Side-chain edits in a minibinder against a Flammeovirga AsnC family regulator

The target is an AsnC family transcriptional regulator from Flammeovirga. Its modelled binding site combines a helical face, a neighboring strand and the loop that follows it.

Target sequence: MDITHAQLDTMDIQVLSHLKEDGRKSFTDISNEMNVSVGMIRNRYQKLVESKILHIVGWADPLKVGLEAYARLNLKVHPAEKINTVCDQLVKIPEVSFVAITSGNYNIEINMTCKNNKHLLDTVISKVHAIEGITDSNTTMYMDVRKWAAHAIEHADTVEK

Starting binder sequence: HRKYSAEEYERWKRNAEQLDEVMREYRKEKRENGGLDKEKLEEFKEKLREKLDPEFAEAAVEALDQ

The two are predicted to dock like this:
């Protein structure tokens, strides 16, 4: 049992770090930089992908492809038993790029990227507010995004020895 | 890095706040009365036209008709 979801060793972190930097980096290049066999890198990669720890995806900057409206909505849901059902509906909305259950005065936070403000308002009113259970919202427009989400993984706990 | 003016910032803030306020009232009315009749729906559309900048108001009104 080499890897569990929560137990990564130093080599796993190094492989993840290389692929975070360049998701198309070849196993040969990684193996040379780490001074290990290509086979070892391939085996580590495969297990990280199969365990859903590593995802290799293409990411496009929404603004540069013409998605010029970006907003966050905080939503209140009542009764609380509807929170999961509301989330299930929200994740199906293509314009919604992030859904999280939150603590505090609101229950759910979503991010939305849309072509323009008309598209954003249409989606908010016709799709988000159409969901039964939502009783209040707080809408925040993103004026300028300075850093997109990127998780630093160098701090992850490792299993040694 | 996107530049924006203080006027642009305040316009976005105001329109988002007004939208949230109107939608809160709309959802409350719809919930408490089991729906909205045509007269009440038109009242909310007019409220959106009054409170939002024209380009936002038109989009919001069109969305309510759906």
């Amino acid at each position: 049992m080499d890897i569990t979801h929560a137990q990564l060793d130093t080599m796993d972190i190094q492989v993840l770090s290389h692929l975070k930097e360049d998701g198309r980096k070849s196993f040969t290049d990684i193996s040379n930089e780490m001074n290990v066999s290509v086979g070892m890198i391939r085996n580590r990669y495969q297990k990280l992908v199969e365990s859903k720890i590593l995802h290799i995806v293409g990411w496009a900057d929404p603004l540069k492809v013409g998605l010029e409206a970006y907003a966050r909505l905080n939503l209140k849901v009542h009764p609380a038993e509807k929170i999961n059902t509301v989330c299930d509906q929200l994740v199906k909305i293509p314009e919604v790029s992030f859904v999280a259950i939150t603590s505090g005065n609101y229950n759910i936070e979503i991010n939305m990227t849309c072509k323009n403000n008309k598209h954003l308002l249409d989606t908010v009113i016709s799709k988000v507010h159409a969901i039964e259970g939502i009783t209040d919202s707080n809408t925040t427009m993103y004026m300028d995004v300075r850093k997109w989400a990127a998780h630093a993984i160098e701090h992850a706990d490792t299993v040694e020895k | 890095h996107r530049k924006y003016s203080a006027e642009e910032y305040e316009r976005w803030k105001r329109n988002a706040e007004q939208l949230d306020e109107v939608m809160r009232e709309y959802r409350k009315e719809k919930r408490e009365n089991g729906g909205l009749d045509k007269e009440k729906l038109e009242e909310f559309k007019e409220k959106l036209r009054e409170k939002l900048d024209p380009e936002f108001a038109e989009a919001a009104v069109e969305a309510l008709d759906q």

The binder has 66 residues and three helices. Its first helix lies against the target strand from T135 to M141 and the helical stretch from N117 to H129. Its third helix also meets that helical stretch, while its N-terminal loop reaches the target loop around M143 and D144. All structures and changes in binding described here come from computational prediction, not from experiment. Each round edits the incumbent, the best design so far, and is judged against it.

The first round makes W12F in the first helix, and the variant comes out behind in the prediction. The tryptophan rests against target N117, M141 and M143, whereas with phenylalanine the binder cannot be placed reliably. The smaller ring probably covers too little of this largely nonpolar patch, and W12 is retained.

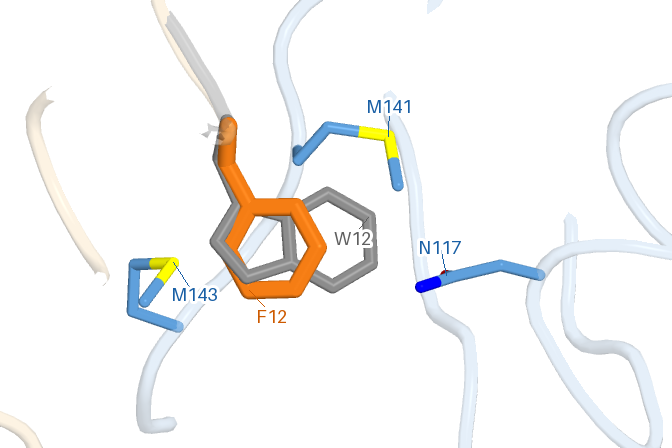
W12F beside target N117, M141 and M143, with the old side chain in gray, the new one in orange and target residues in blue. In every panel, a dashed line is a polar contact in that particular model; some don't hold up in repeat predictions, and the text doesn't count them.

M23L, further along the same helix, is disfavored by the calculation. Methionine lies against target I125 and H129, and the leucine variant has no dependable pose. Both residues are hydrophobic, so the difference may be one of shape, with the flexible, unbranched methionine reaching where leucine cannot.

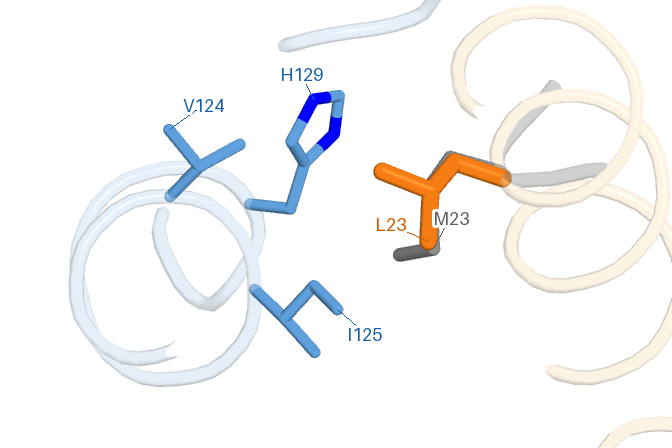
M23L with target V124, I125 and H129.

With D20V, also in the first helix, the modelled interface deteriorates sharply. The aspartate sits along target S137, N138 and T139, hydrogen bonding to S137 and to both the side chain and backbone of T139. A valine side chain cannot make these bonds, which plausibly explains why no convincing complex emerges. The starting design remains the incumbent.

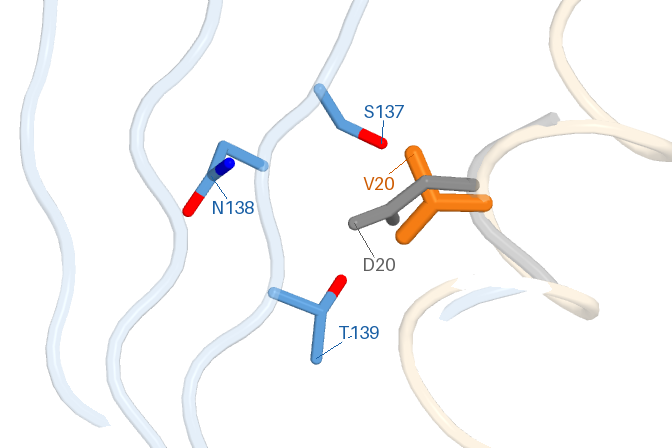
D20V laid onto the earlier design's pose, with target S137, N138 and T139.

The first-helix edit R27A comes out ahead in the prediction. Arginine contacts target H129 and hydrogen bonds to the backbone of H129, I131 and I134. Alanine gives all this up and rests on target T135, while binder Q66 gains a contact with target S126. One reading is that the arginine's bonds do not repay the cost of confining a long, charged side chain. R27A is carried forward.

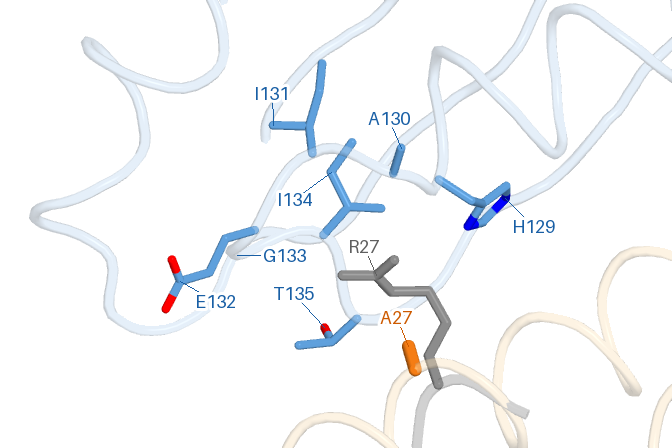
R27A with the target segment from H129 to T135.

H1S, at the binder's N terminus, leaves the prediction essentially unchanged. Although the histidine hydrogen bonds to target D144 and R146 in the starting model, in the incumbent it only grazes D144 and V145. Serine makes no persistent contact, so little seems to depend on this side chain. The edit is not adopted.

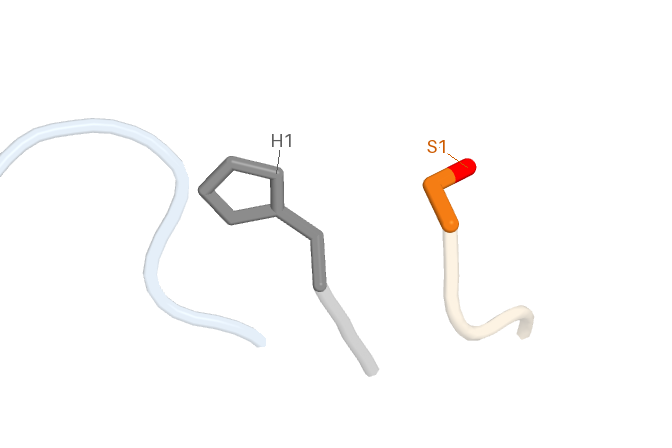
H1S, with the old binder laid onto the new pose and no target residue close enough to be drawn.

R31Q, in the first helix, is predicted to be tolerated. Arginine brushes target T135, and glutamine is similarly peripheral to H78 and T135. Elsewhere, binder K30 gains a hydrogen bond to the backbone of target H129, and binder D20 loses its bond to S137. These changes may offset each other, and the incumbent stands.

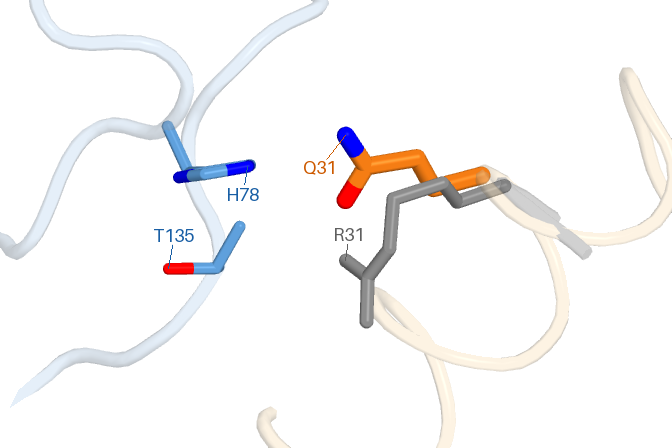
R31Q with target H78 and T135.

The calculation disfavors E55K, a charge reversal in the third helix. Neither residue holds a steady contact with the target, although the variant loses the contact between binder Y4 and target M143. An electrostatic effect is possible, but the local contacts do not explain the result.

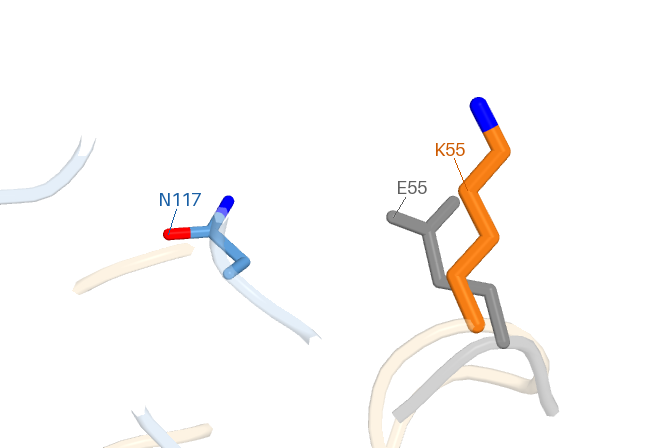
E55K with target N117.

L64W, late in the third helix, is predicted to be severely damaging. Leucine makes a nonpolar contact with target I125, and with tryptophan no reliable binding arrangement is found. Binder M23 and A63 also gather around I125 in the starting model, so there may be no room for a bulky, rigid ring.

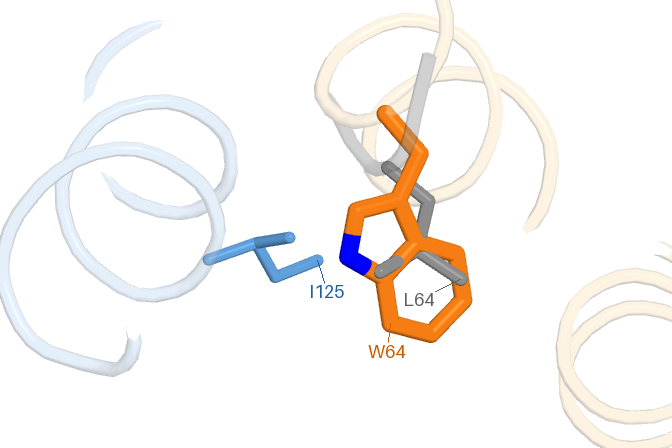
L64W with target I125.

The next round combines D20Q+K30V in the first helix and comes out far behind in the prediction. The binder shifts on the target, and Q20 lies against target M141 without the aspartate's hydrogen bonds to S137 and T139. V30 settles against target H129, which the lysine only skims. Binder W12 trades target N117 for Y142, A16 trades T139 for M141, L19 gains N117 and E8 loses M143. Given D20V, loss of the aspartate is the likelier cause, though K30V is not tested alone.

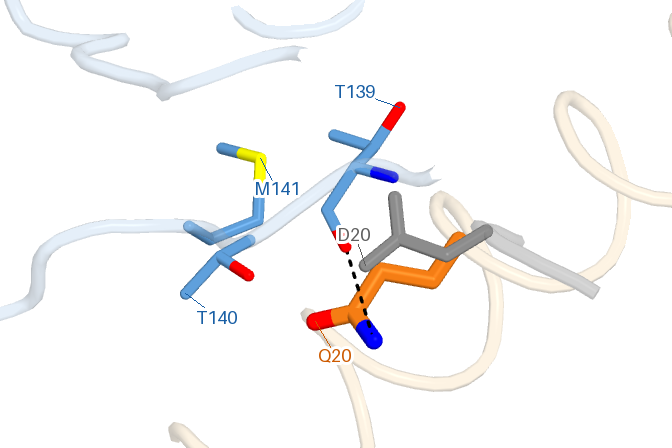
D20Q with target T139, T140 and M141, the old binder laid onto the new pose.

D20G+E62Q, spanning the first and third helices, is strongly disfavored by the calculation. Glycine removes the side chain that bonds to the target strand and may also loosen the helix, while glutamine removes the charge behind a salt bridge to target K118. The resulting pose is too uncertain to interpret. The two effects cannot be separated, but valine, glutamine and glycine at position 20 all accompany large predicted losses.

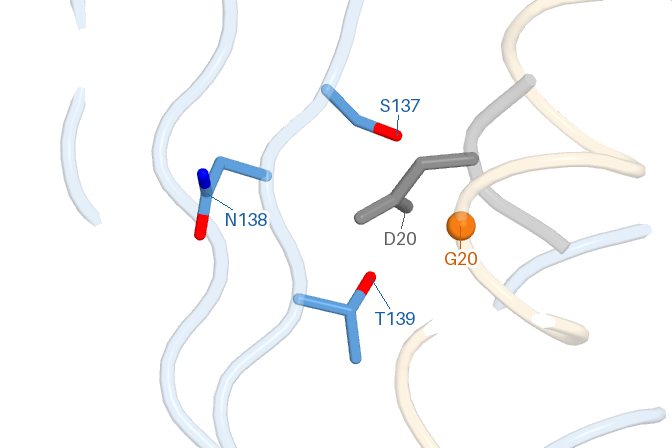
D20G laid onto the earlier design's pose, with target S137, N138 and T139.

With A16L in the first helix, the modelled interface improves. Alanine reaches only target T139, whereas leucine extends across T139, T140 and M141. Binder W12 also gains target L120, although F56 loses target N117 and Q66 loses its hydrogen bond to target D122. The larger nonpolar side chain appears to fill vacant space over the strand. A16L joins R27A in the incumbent.

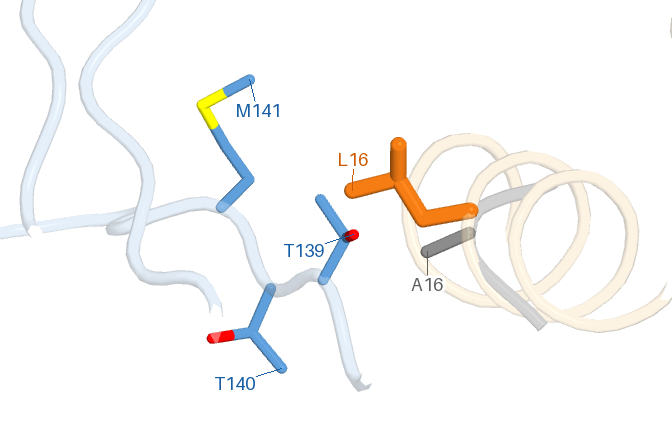
A16L with target T139, T140 and M141.

R24K, two turns along the helix, comes out level in the prediction. Lysine preserves both the packing and the salt bridge with target D136, and binder Q66 regains its bond to target D122. A positive charge from either residue seems to serve. With no clear gain, arginine stays.

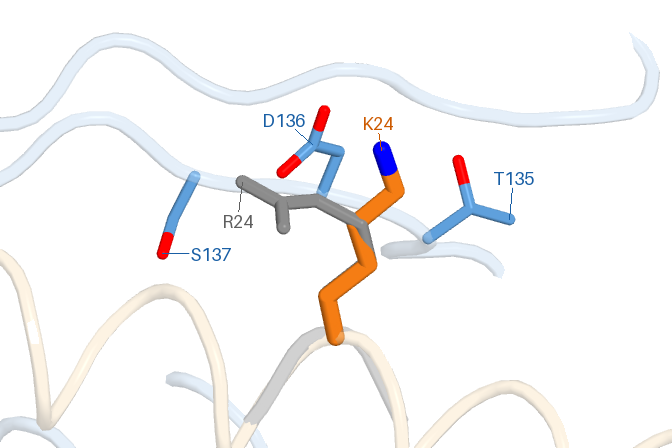
R24K with target T135, D136 and S137.

The first-helix edit L19A is predicted to be damaging. Leucine lies against target I125 in the incumbent, while alanine makes only a glancing contact with L121. Binder L16 also loses target T140, and the return of the F56 contact with target N117 and the Q66 bond to target D122 does not compensate. Shortening this side chain probably leaves the target's hydrophobic helical face poorly covered.

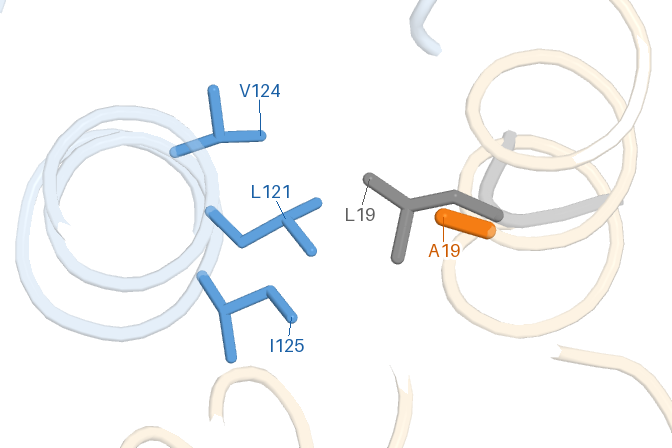
L19A with target L121, V124 and I125.

F56M, in the third helix, is neither favored nor disfavored by the calculation. Methionine takes over the phenylalanine's contact with target L121, suggesting that this contact does not require a ring. Binder Q66 recovers its bond to target D122, while H1 and W12 lose their packing against target R146 and L120, respectively. The edit is set aside.

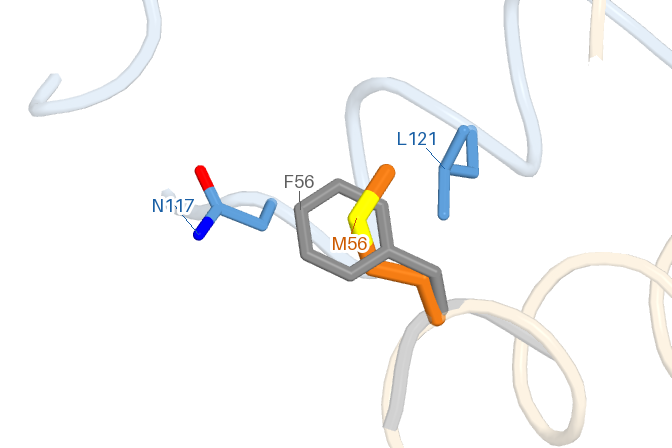
F56M with target N117 and L121.

M23Q returns to the first helix, and the modelled interface deteriorates greatly. Glutamine is close to methionine in length but would present a polar amide to target I125 and H129, and the binder no longer finds a credible pose. Together with the milder loss for leucine, this suggests that both nonpolar character and shape matter here.

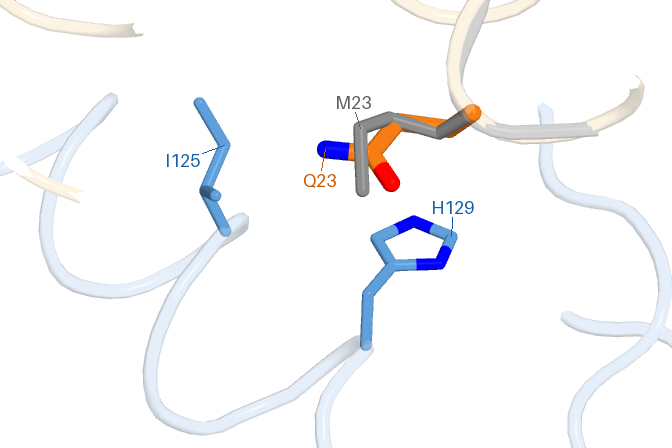
M23Q with target I125 and H129.

In the second helix, K38P is predicted to be tolerated. Neither lysine nor proline engages the target consistently. Proline often disrupts helices, but this position is probably close enough to the start of the helix to accept it. The incumbent is unchanged.

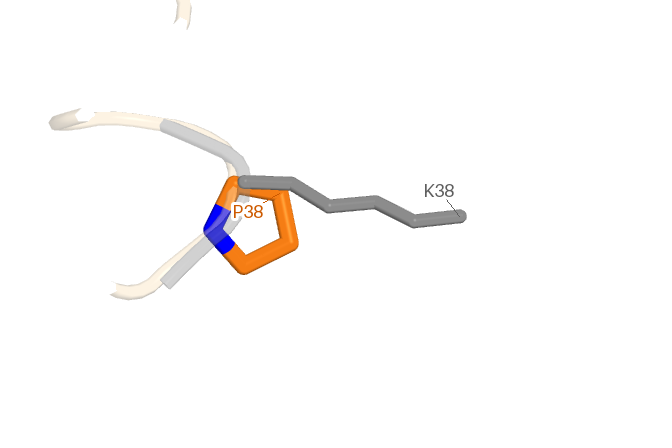
K38P, with no target residue close enough to be drawn.

Y9F, early in the first helix, makes no appreciable difference to the prediction. Both rings sit at the margin of target M143, so the tyrosine hydroxyl appears to contribute little. The edit is not kept.

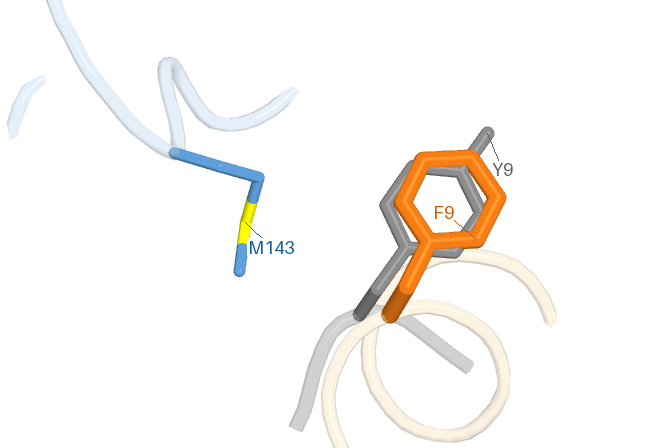
Y9F with target M143.

Y9M+F56W, in the first and third helices, is predicted to be advantageous. M9 fits against target M143, which tyrosine scarcely reaches, and W56 spans target N117 and L121, where the incumbent's phenylalanine meets only L121. Binder W12 also gains target A69. A flexible chain at one position and a broader ring at the other may close the packing around W12, but neither edit is tested alone, so the credit belongs to the pair. Both are carried forward.

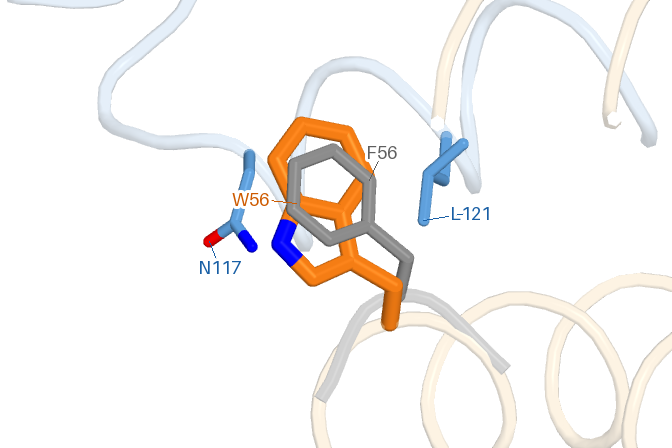
F56W with target N117 and L121.

With A57G in the third helix, the modelled interface holds steady. Neither residue has a lasting contact with the target, and any loss of helix stability from glycine does not show in the outcome. Alanine is retained.

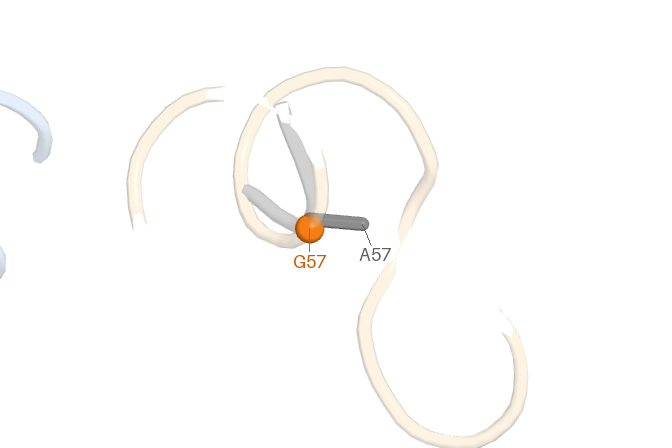
A57G, with no target residue near enough to be shown.

The best design overall carries Y9M+A16L+R27A+F56W. It comes out far ahead of the starting design in the prediction, and its interface is modelled with confidence.

Final binder sequence: HRKYSAEEMERWKRNLEQLDEVMREYAKEKRENGGLDKEKLEEFKEKLREKLDPEWAEAAVEALDQ

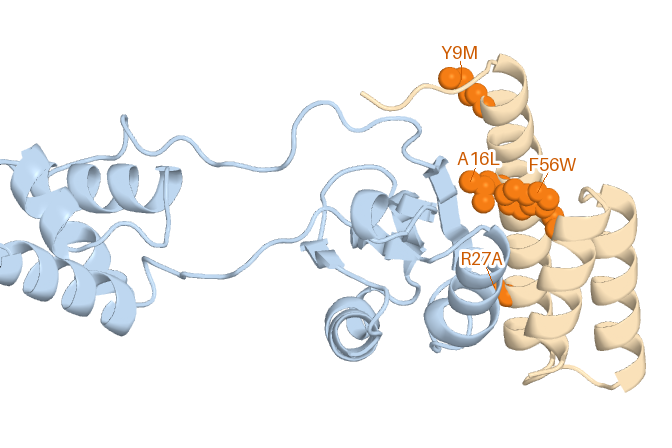
The whole final complex, with the target in pale blue, the binder in pale orange and the side chains that differ from the start as orange spheres.

Against this target, the predictions favor a closely fitted hydrophobic face with a polar anchor on the strand. That anchor is binder D20, hydrogen bonded to target S137 and T139. Around it, the preferred residues are tryptophan at 12 for the patch around target M141 and M143, leucine at 16 over T139 to M141, leucine at 19 against L121 and I125, and methionine at 23 against I125 and H129. Methionine at 9 and tryptophan at 56 are favored together, and a small alanine is preferred to arginine at 27. Either arginine or lysine at 24 pairs with target D136. Binder E62 pairs with target K118, although its separate contribution is untested.

The calculations argue against replacing D20, shrinking W12 or L19, putting a branched or polar residue at 23, introducing a bulky ring at 64 or reversing the charge at 55. The edits tried at the peripheral positions 1, 31, 38 and 57 change little, so better predicted binding is most likely to come from matching side-chain size and shape to the target's strand and the helical face beside it.